Editing a nanobody against a cold-shock domain protein

The target is a cold-shock DNA-binding domain protein from Brevibacterium. The site is a face of beta strands with exposed aromatic side chains, bordered by charged loops.

Target sequence: MPVGRVKWFDQEKGFGFVTSDEGDMFLHQTALPDGVKVAPGTRLEFDVVDGRRGKQVLKARLIDAVKRNRDPKKTADMIDDVITLLEDTSAGLRQGRFPDPVFSNKVAEVLRHIADDLEG

Starting nanobody: EVQLVESGGGLVQTGGSLRLSCTASGSLSRLLGMGWYRQVPGTQYELVAGISSGGSTYYEDSVKGRFTISRDNAKNTLYLQMNSLKPEDTGMYYCAGYDELILEPSWGQGTQVTVSS

Predicted starting complex, target first:
Amino acid sequence: MPVGRVKWFDQEKGFGFVTSDEGDMFLHQTALPDGVKVAPGTRLEFDVVDGRRGKQVLKARLIDAVKRNRDPKKTADMIDDVITLLEDTSAGLRQGRFPDPVFSNKVAEVLRHIADDLEG
Amino acid sequence: EVQLVESGGGLVQTGGSLRLSCTASGSLSRLLGMGWYRQVPGTQYELVAGISSGGSTYYEDSVKGRFTISRDNAKNTLYLQMNSLKPEDTGMYYCAGYDELILEPSWGQGTQVTVSS
């Protein structure tokens, strides 16, 4: 089963692009389970078929956090990295400064990933 | 079925520019979105830039600020303006569009872009 993530998705048109180990592919909303919403970065597992120029997505599913192959050592490494970022952030916050929005969003995404790993 | 034909590829020096064109046999509005893909032989297809029928655009990080995707519905043509070209931009460039009626992508035949040092 190829796995990958959403590169971009236009919610109004119901289509977008995904990256995967088998190359970049189109993703149409009919390949998603009913009611599932995706955004850039969303991780997916694909059923694919052969197409003219590589593989095409037939069906896609969200990767369930419970089914993730969690590795405590990798999670610990991620925590160590984010500790450094949070120490810098904390120093700025004590001086009355929030980080810029791009940096803040990236840190928040990593923290959410760590939280998902810890909750199981 | 929409047929797509690319043109505008060629050999350029590093720092040069090219404009790729992709002309459709039918209306571009039938396609939910379109993209430019590139491939170096022996590798997988990489999406370089995309555009929805609504005008929203996507660029791969490696080309942001250098490439511009656009479409002219009156001419049924998709463009890729490529500036500040680098040797790593070398590859076969394909125009592709997602056809809403058949729920499959339509692909062009490709146009070669070669960027020399």

Numbering runs sequentially along each chain, not by an antibody scheme. All structures and outcomes here are computed, so every change in binding is a prediction rather than a measurement.

At the start, the binder's CDR loops cover target W8, F15 and F26, while its framework meets target F17, D24 and R53. Each candidate edits the current lead, initially this starting nanobody.

The first candidate pairs G54→R with G97→R and is predicted to be severely damaging. The glycines, in CDR2 and CDR3, only graze target K13 and F26 respectively, and with arginines the binder cannot be placed reliably. Crowding, or repulsion from target K13, may be responsible.

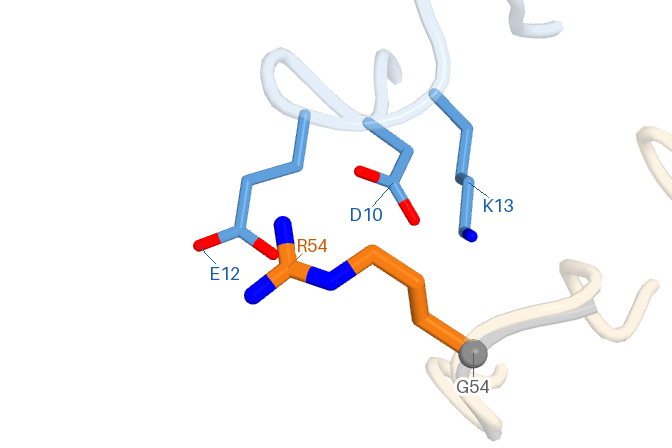
G54→R near target D10, E12 and K13, with the old residue in gray, the new one in orange and the target's residues in blue. Here and below, any dashes link polar atoms that lie close in one sampled model; only those that persist from model to model count as bonds in the text.

Together, G54→S, Y98→L and P105→S are predicted to be advantageous. Binder S54 hydrogen-bonds to target D10 and rests against target K13, which gains a hydrogen bond from binder S53. In CDR3, L98 keeps the tyrosine's contacts with target F26 and H28 and adds target F15, while S105 stays on target F26 and adds a backbone hydrogen bond to target Q56. Small polar groups at the rim and a leucine among the rings plausibly suit this surface, though the contributions cannot be separated. This becomes the current lead.

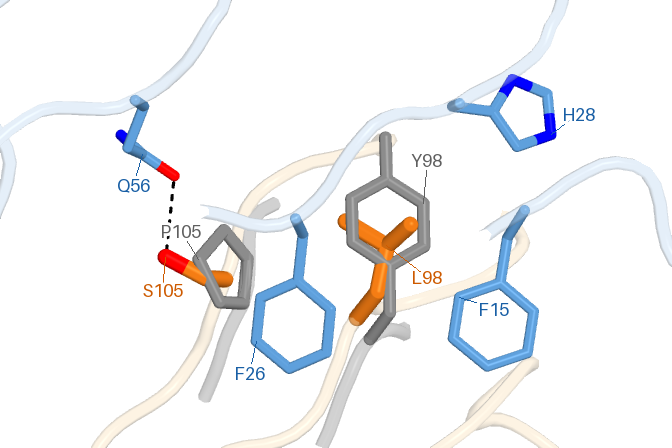
Y98→L and P105→S with target F15, F26, H28 and Q56.

The combination of G33→F and S105→I is predicted to be damaging. In CDR1, F33 reaches target W8, F15 and F17, where glycine offered little contact, but binder Y37 loses target F17, D24 and F26. Binder I105 also gives up the bond to target Q56. The new ring may displace existing packing instead of adding to it, and neither edit is kept.

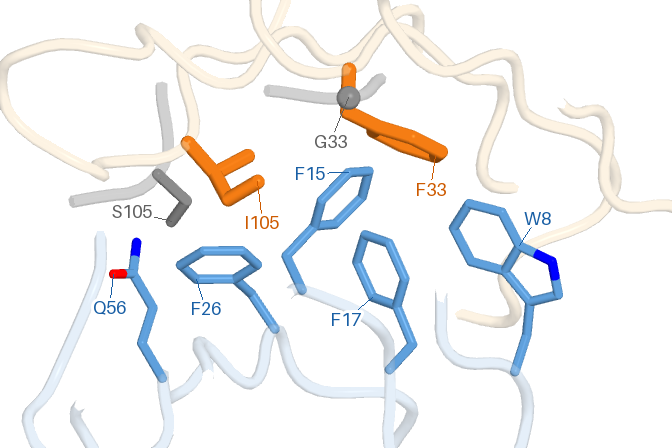
G33→F and S105→I with target W8, F15, F17, F26 and Q56.

Shortening two leucines, L32→V and L103→V, is predicted to be advantageous. In CDR1, V32 retains target F15 and adds target K13. In CDR3, V103 stays on target H28 and gains a backbone hydrogen bond to target Q56. The smaller side chains may let the loops settle better, although binder S52 loses target F15 and binder S53 loses its bond to target K13. Both edits join the current lead.

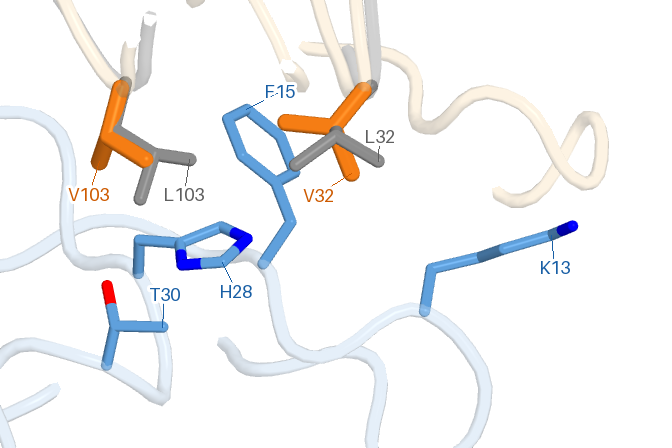
L32→V and L103→V with target K13, F15, H28 and T30.

Next come A96→T and E104→D in CDR3, predicted to be strongly damaging. Binder A96 sits against target F26, and binder E104 brushes target Q56. The candidate has no dependable bound model, perhaps because a branched threonine does not fit where alanine meets the ring.

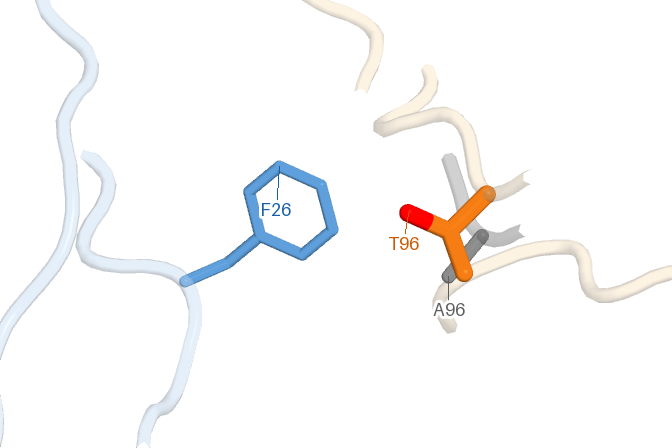
A96→T beside target F26.

In CDR1, M34→K with G35→W is predicted to be highly damaging. The original residues lie just within reach of target F17 and F26, and no convincing complex emerges after the edits. Position 34 usually points into a nanobody's core, where lysine is unwelcome, and tryptophan may be too large for position 35.

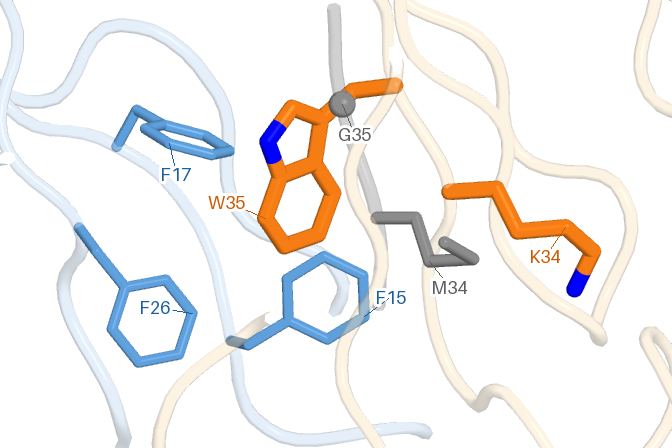
M34→K and G35→W with target F15, F17 and F26.

A candidate carrying V32→L and L98→F is predicted to be severely damaging. Binder L32 keeps target F15 but trades target K13 for H28, and binder F98 touches the same rings as the leucine did. Meanwhile, binder V103 loses target H28 and binder Y45 loses target G54. The added bulk may shift its neighbours, and the current lead stands.

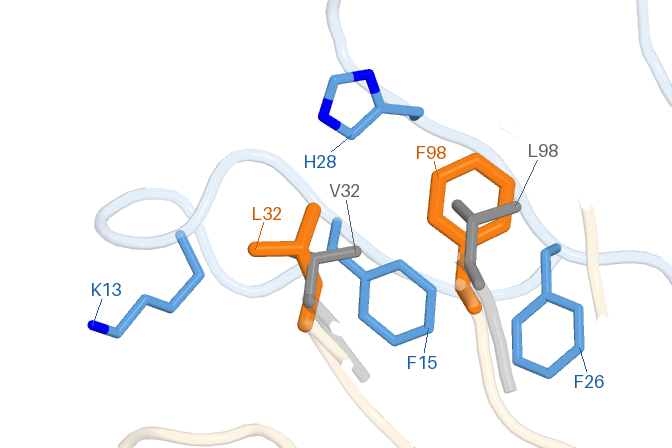
V32→L and L98→F with target K13, F15, F26 and H28.

Placing S52→Y and S53→H in CDR2 is predicted to be very damaging. Binder S52 hydrogen-bonds to target D10, and binder S53 skims target K13. With rings at both positions the binder's placement becomes uncertain, possibly because the turn no longer fits against the aspartate.

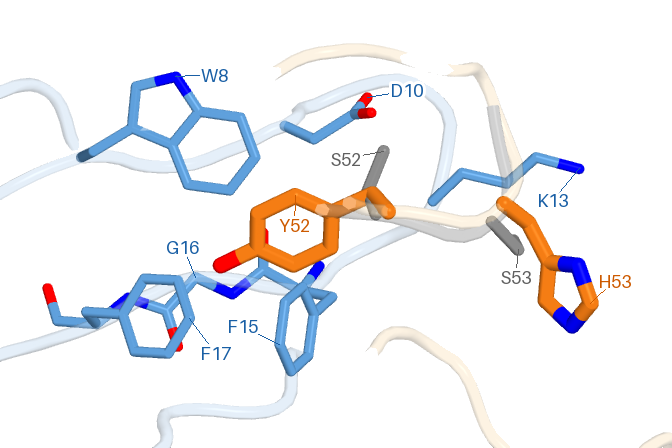
S52→Y and S53→H near target W8, D10, K13 and F15.

On its own, I102→T is predicted to be advantageous. Neither residue at this CDR3 position makes lasting contact with the target, so the contacts do not explain the gain. A more polar side chain may suit an exposed stretch of loop. The current lead now carries T102.

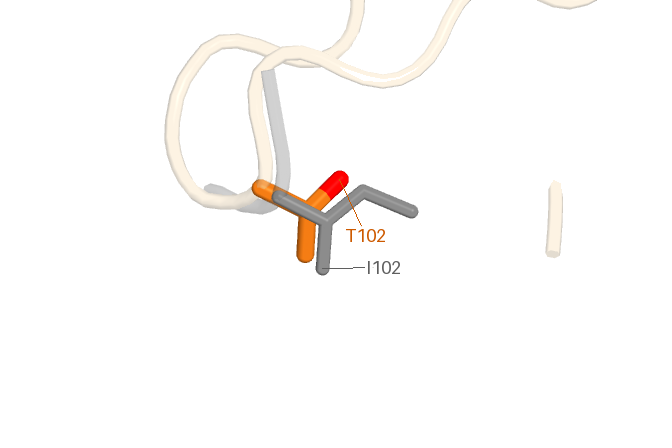
I102→T, with no target residue close enough to be drawn.

Another single edit, I51→F, is predicted to be strongly damaging. Binder I51 only grazes target F15, and the candidate yields no trustworthy bound arrangement. This position normally faces into the nanobody, so a larger ring could distort the base of CDR2.

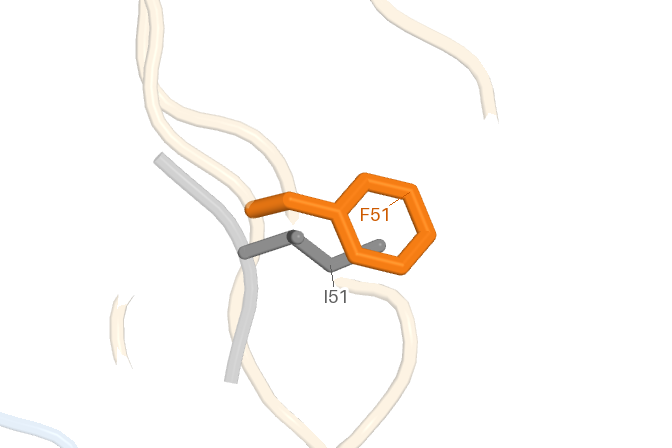
I51→F, with no target residue near enough to appear.

The trio S52→A, T57→D and V103→D is predicted to be highly damaging. Binder A52 touches target D10 and K13, but loses the serine's hydrogen bond to the former and its contact with target W8. Binder position 57 remains marginal to target W8. Binder D103 forms hydrogen bonds to target H28 and T30, and a backbone one to target Q56, so new polar contacts do not guarantee a better prediction.

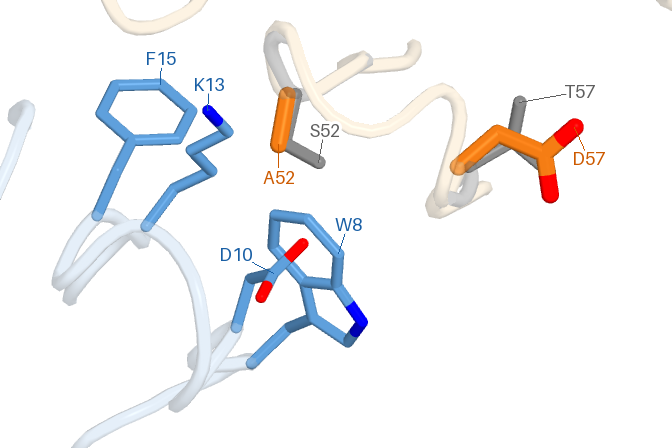
S52→A and T57→D with target W8, D10, K13 and F15.

In CDR2, Y58→V is predicted to be damaging. The tyrosine lies against target K7 and W8, whereas valine touches target W8 and F17. Binder S53 regains its bond to target K13, but binder Q44 loses its bond to the target D21 backbone, and binder S52 and S54 slip off target W8 and K13 respectively. A broad ring probably seats the loop better than a short branched side chain.

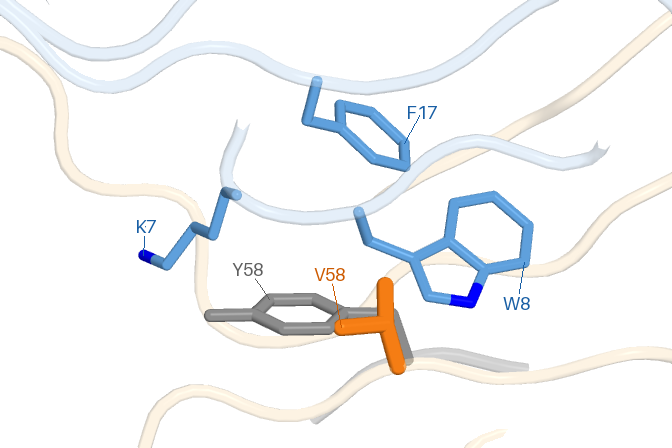
Y58→V with target K7, W8 and F17.

Combining S52→I, T57→P and L98→M is predicted to be severely damaging. Binder I52 still touches target W8 and D10, but neither it nor binder S54 hydrogen-bonds to the aspartate. Binder S56 and P57 are out of steady contact with target W8, and binder M98 exchanges target F15 for Q56. Loss of the polar anchor in CDR2 is one likely cause.

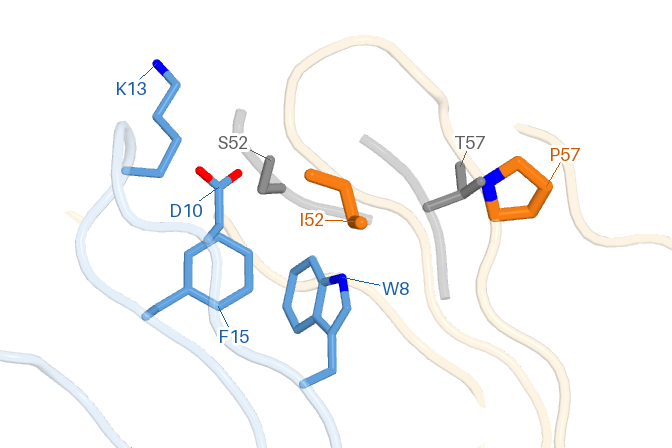
S52→I and T57→P with target W8, D10, K13 and F15.

Made alone, G97→F is predicted to be very damaging. The ring touches target F26 as faintly as glycine did, and binder V32 loses target K13. These small contact changes hardly explain the result. Since arginine here was also part of a poor candidate, CDR3 may need glycine's size or flexibility.

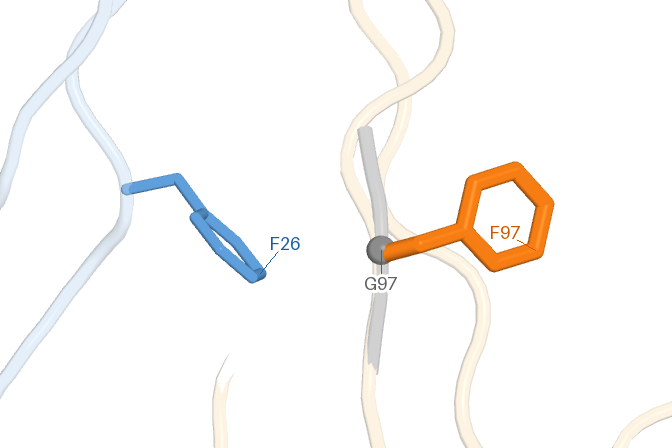
G97→F beside target F26.

The pair S52→G and T57→K is predicted to be strongly damaging. Binder G52 gives up target W8 and D10 for a glancing contact with target F15, which binder L98 loses. Binder K57, like the threonine, only skims target W8. The missing serine hydroxyl is again a reasonable suspect.

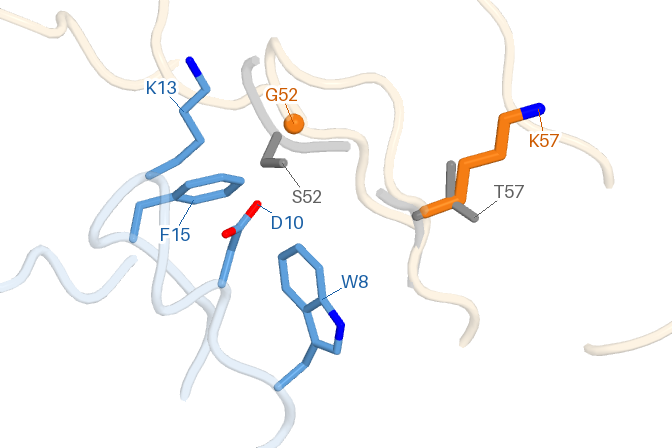
S52→G and T57→K with target W8, D10, K13 and F15.

With G35→D and S54→G, the change is predicted to be highly damaging, and no reliable complex is modelled. Glycine removes the hydroxyl that binder S54 offers target D10. Aspartate at binder position 35 would put a charge beside target F17 and F26, where, as with tryptophan, there may be no room.

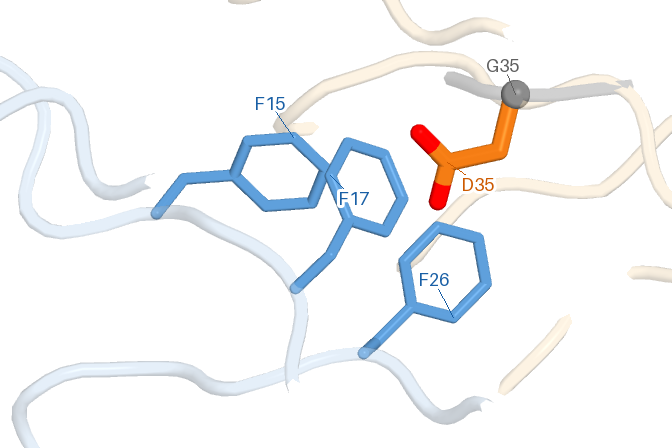
G35→D near target F15, F17 and F26.

In CDR3, L98→N with S106→K is predicted to be severely damaging. Binder L98 spans target F15, F26 and H28, while binder S106 has no persistent partner. The candidate's position on the target is unresolved, plausibly because asparagine is a poor substitute for leucine on a hydrophobic patch.

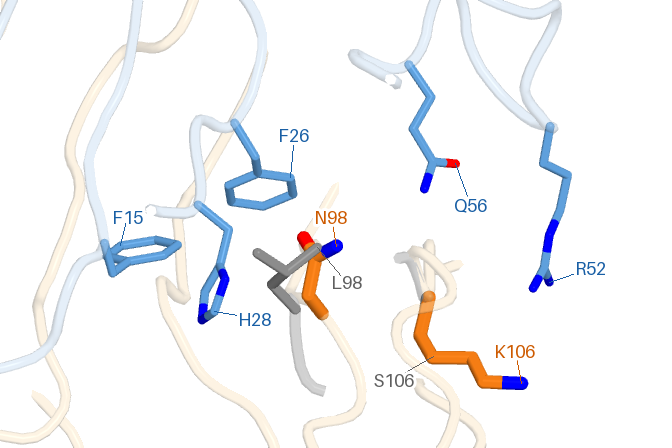
L98→N and S106→K near target F15, F26, H28, R52 and Q56.

The best design carries L32→V, G54→S, Y98→L, I102→T, L103→V and P105→S. Together these are predicted to be strongly advantageous over the start, and the interface is modelled with confidence.

Final sequence: EVQLVESGGGLVQTGGSLRLSCTASGSLSRLVGMGWYRQVPGTQYELVAGISSSGSTYYEDSVKGRFTISRDNAKNTLYLQMNSLKPEDTGMYYCAGLDELTVESSWGQGTQVTVSS

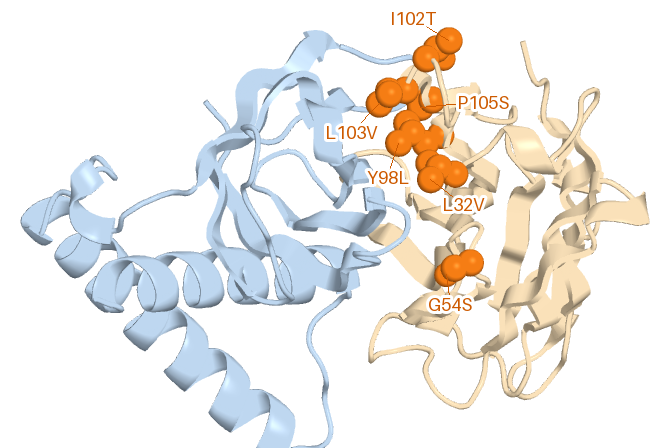
The final complex, with the target in pale blue, the binder in pale orange and side chains that differ from the start as orange spheres.

The predictions favor covering the target's aromatic patch of F15, F17, F26 and H28 with compact hydrophobic side chains: binder V32, A96, L98 and V103, alongside framework Y37 and L47. At the rim they favor small hydrogen-bonding residues, with binder S52 and S54 at target D10 and binder S105 at target Q56, plus an aromatic binder Y58 against target K7 and W8. Away from the contacts, threonine is preferred to isoleucine at binder position 102. The unedited framework adds a backbone pairing between binder Y45 and target D24, and salt bridges from binder E1 and E60 to target R52 and K7.

They disfavor extra bulk at binder positions 51 and 97, and valine in place of binder Y58. Less certainly, because those edits came in groups, they also argue against enlarging binder G33, G35 or A96, replacing binder S52, or swapping binder L98 for a larger, longer or polar residue.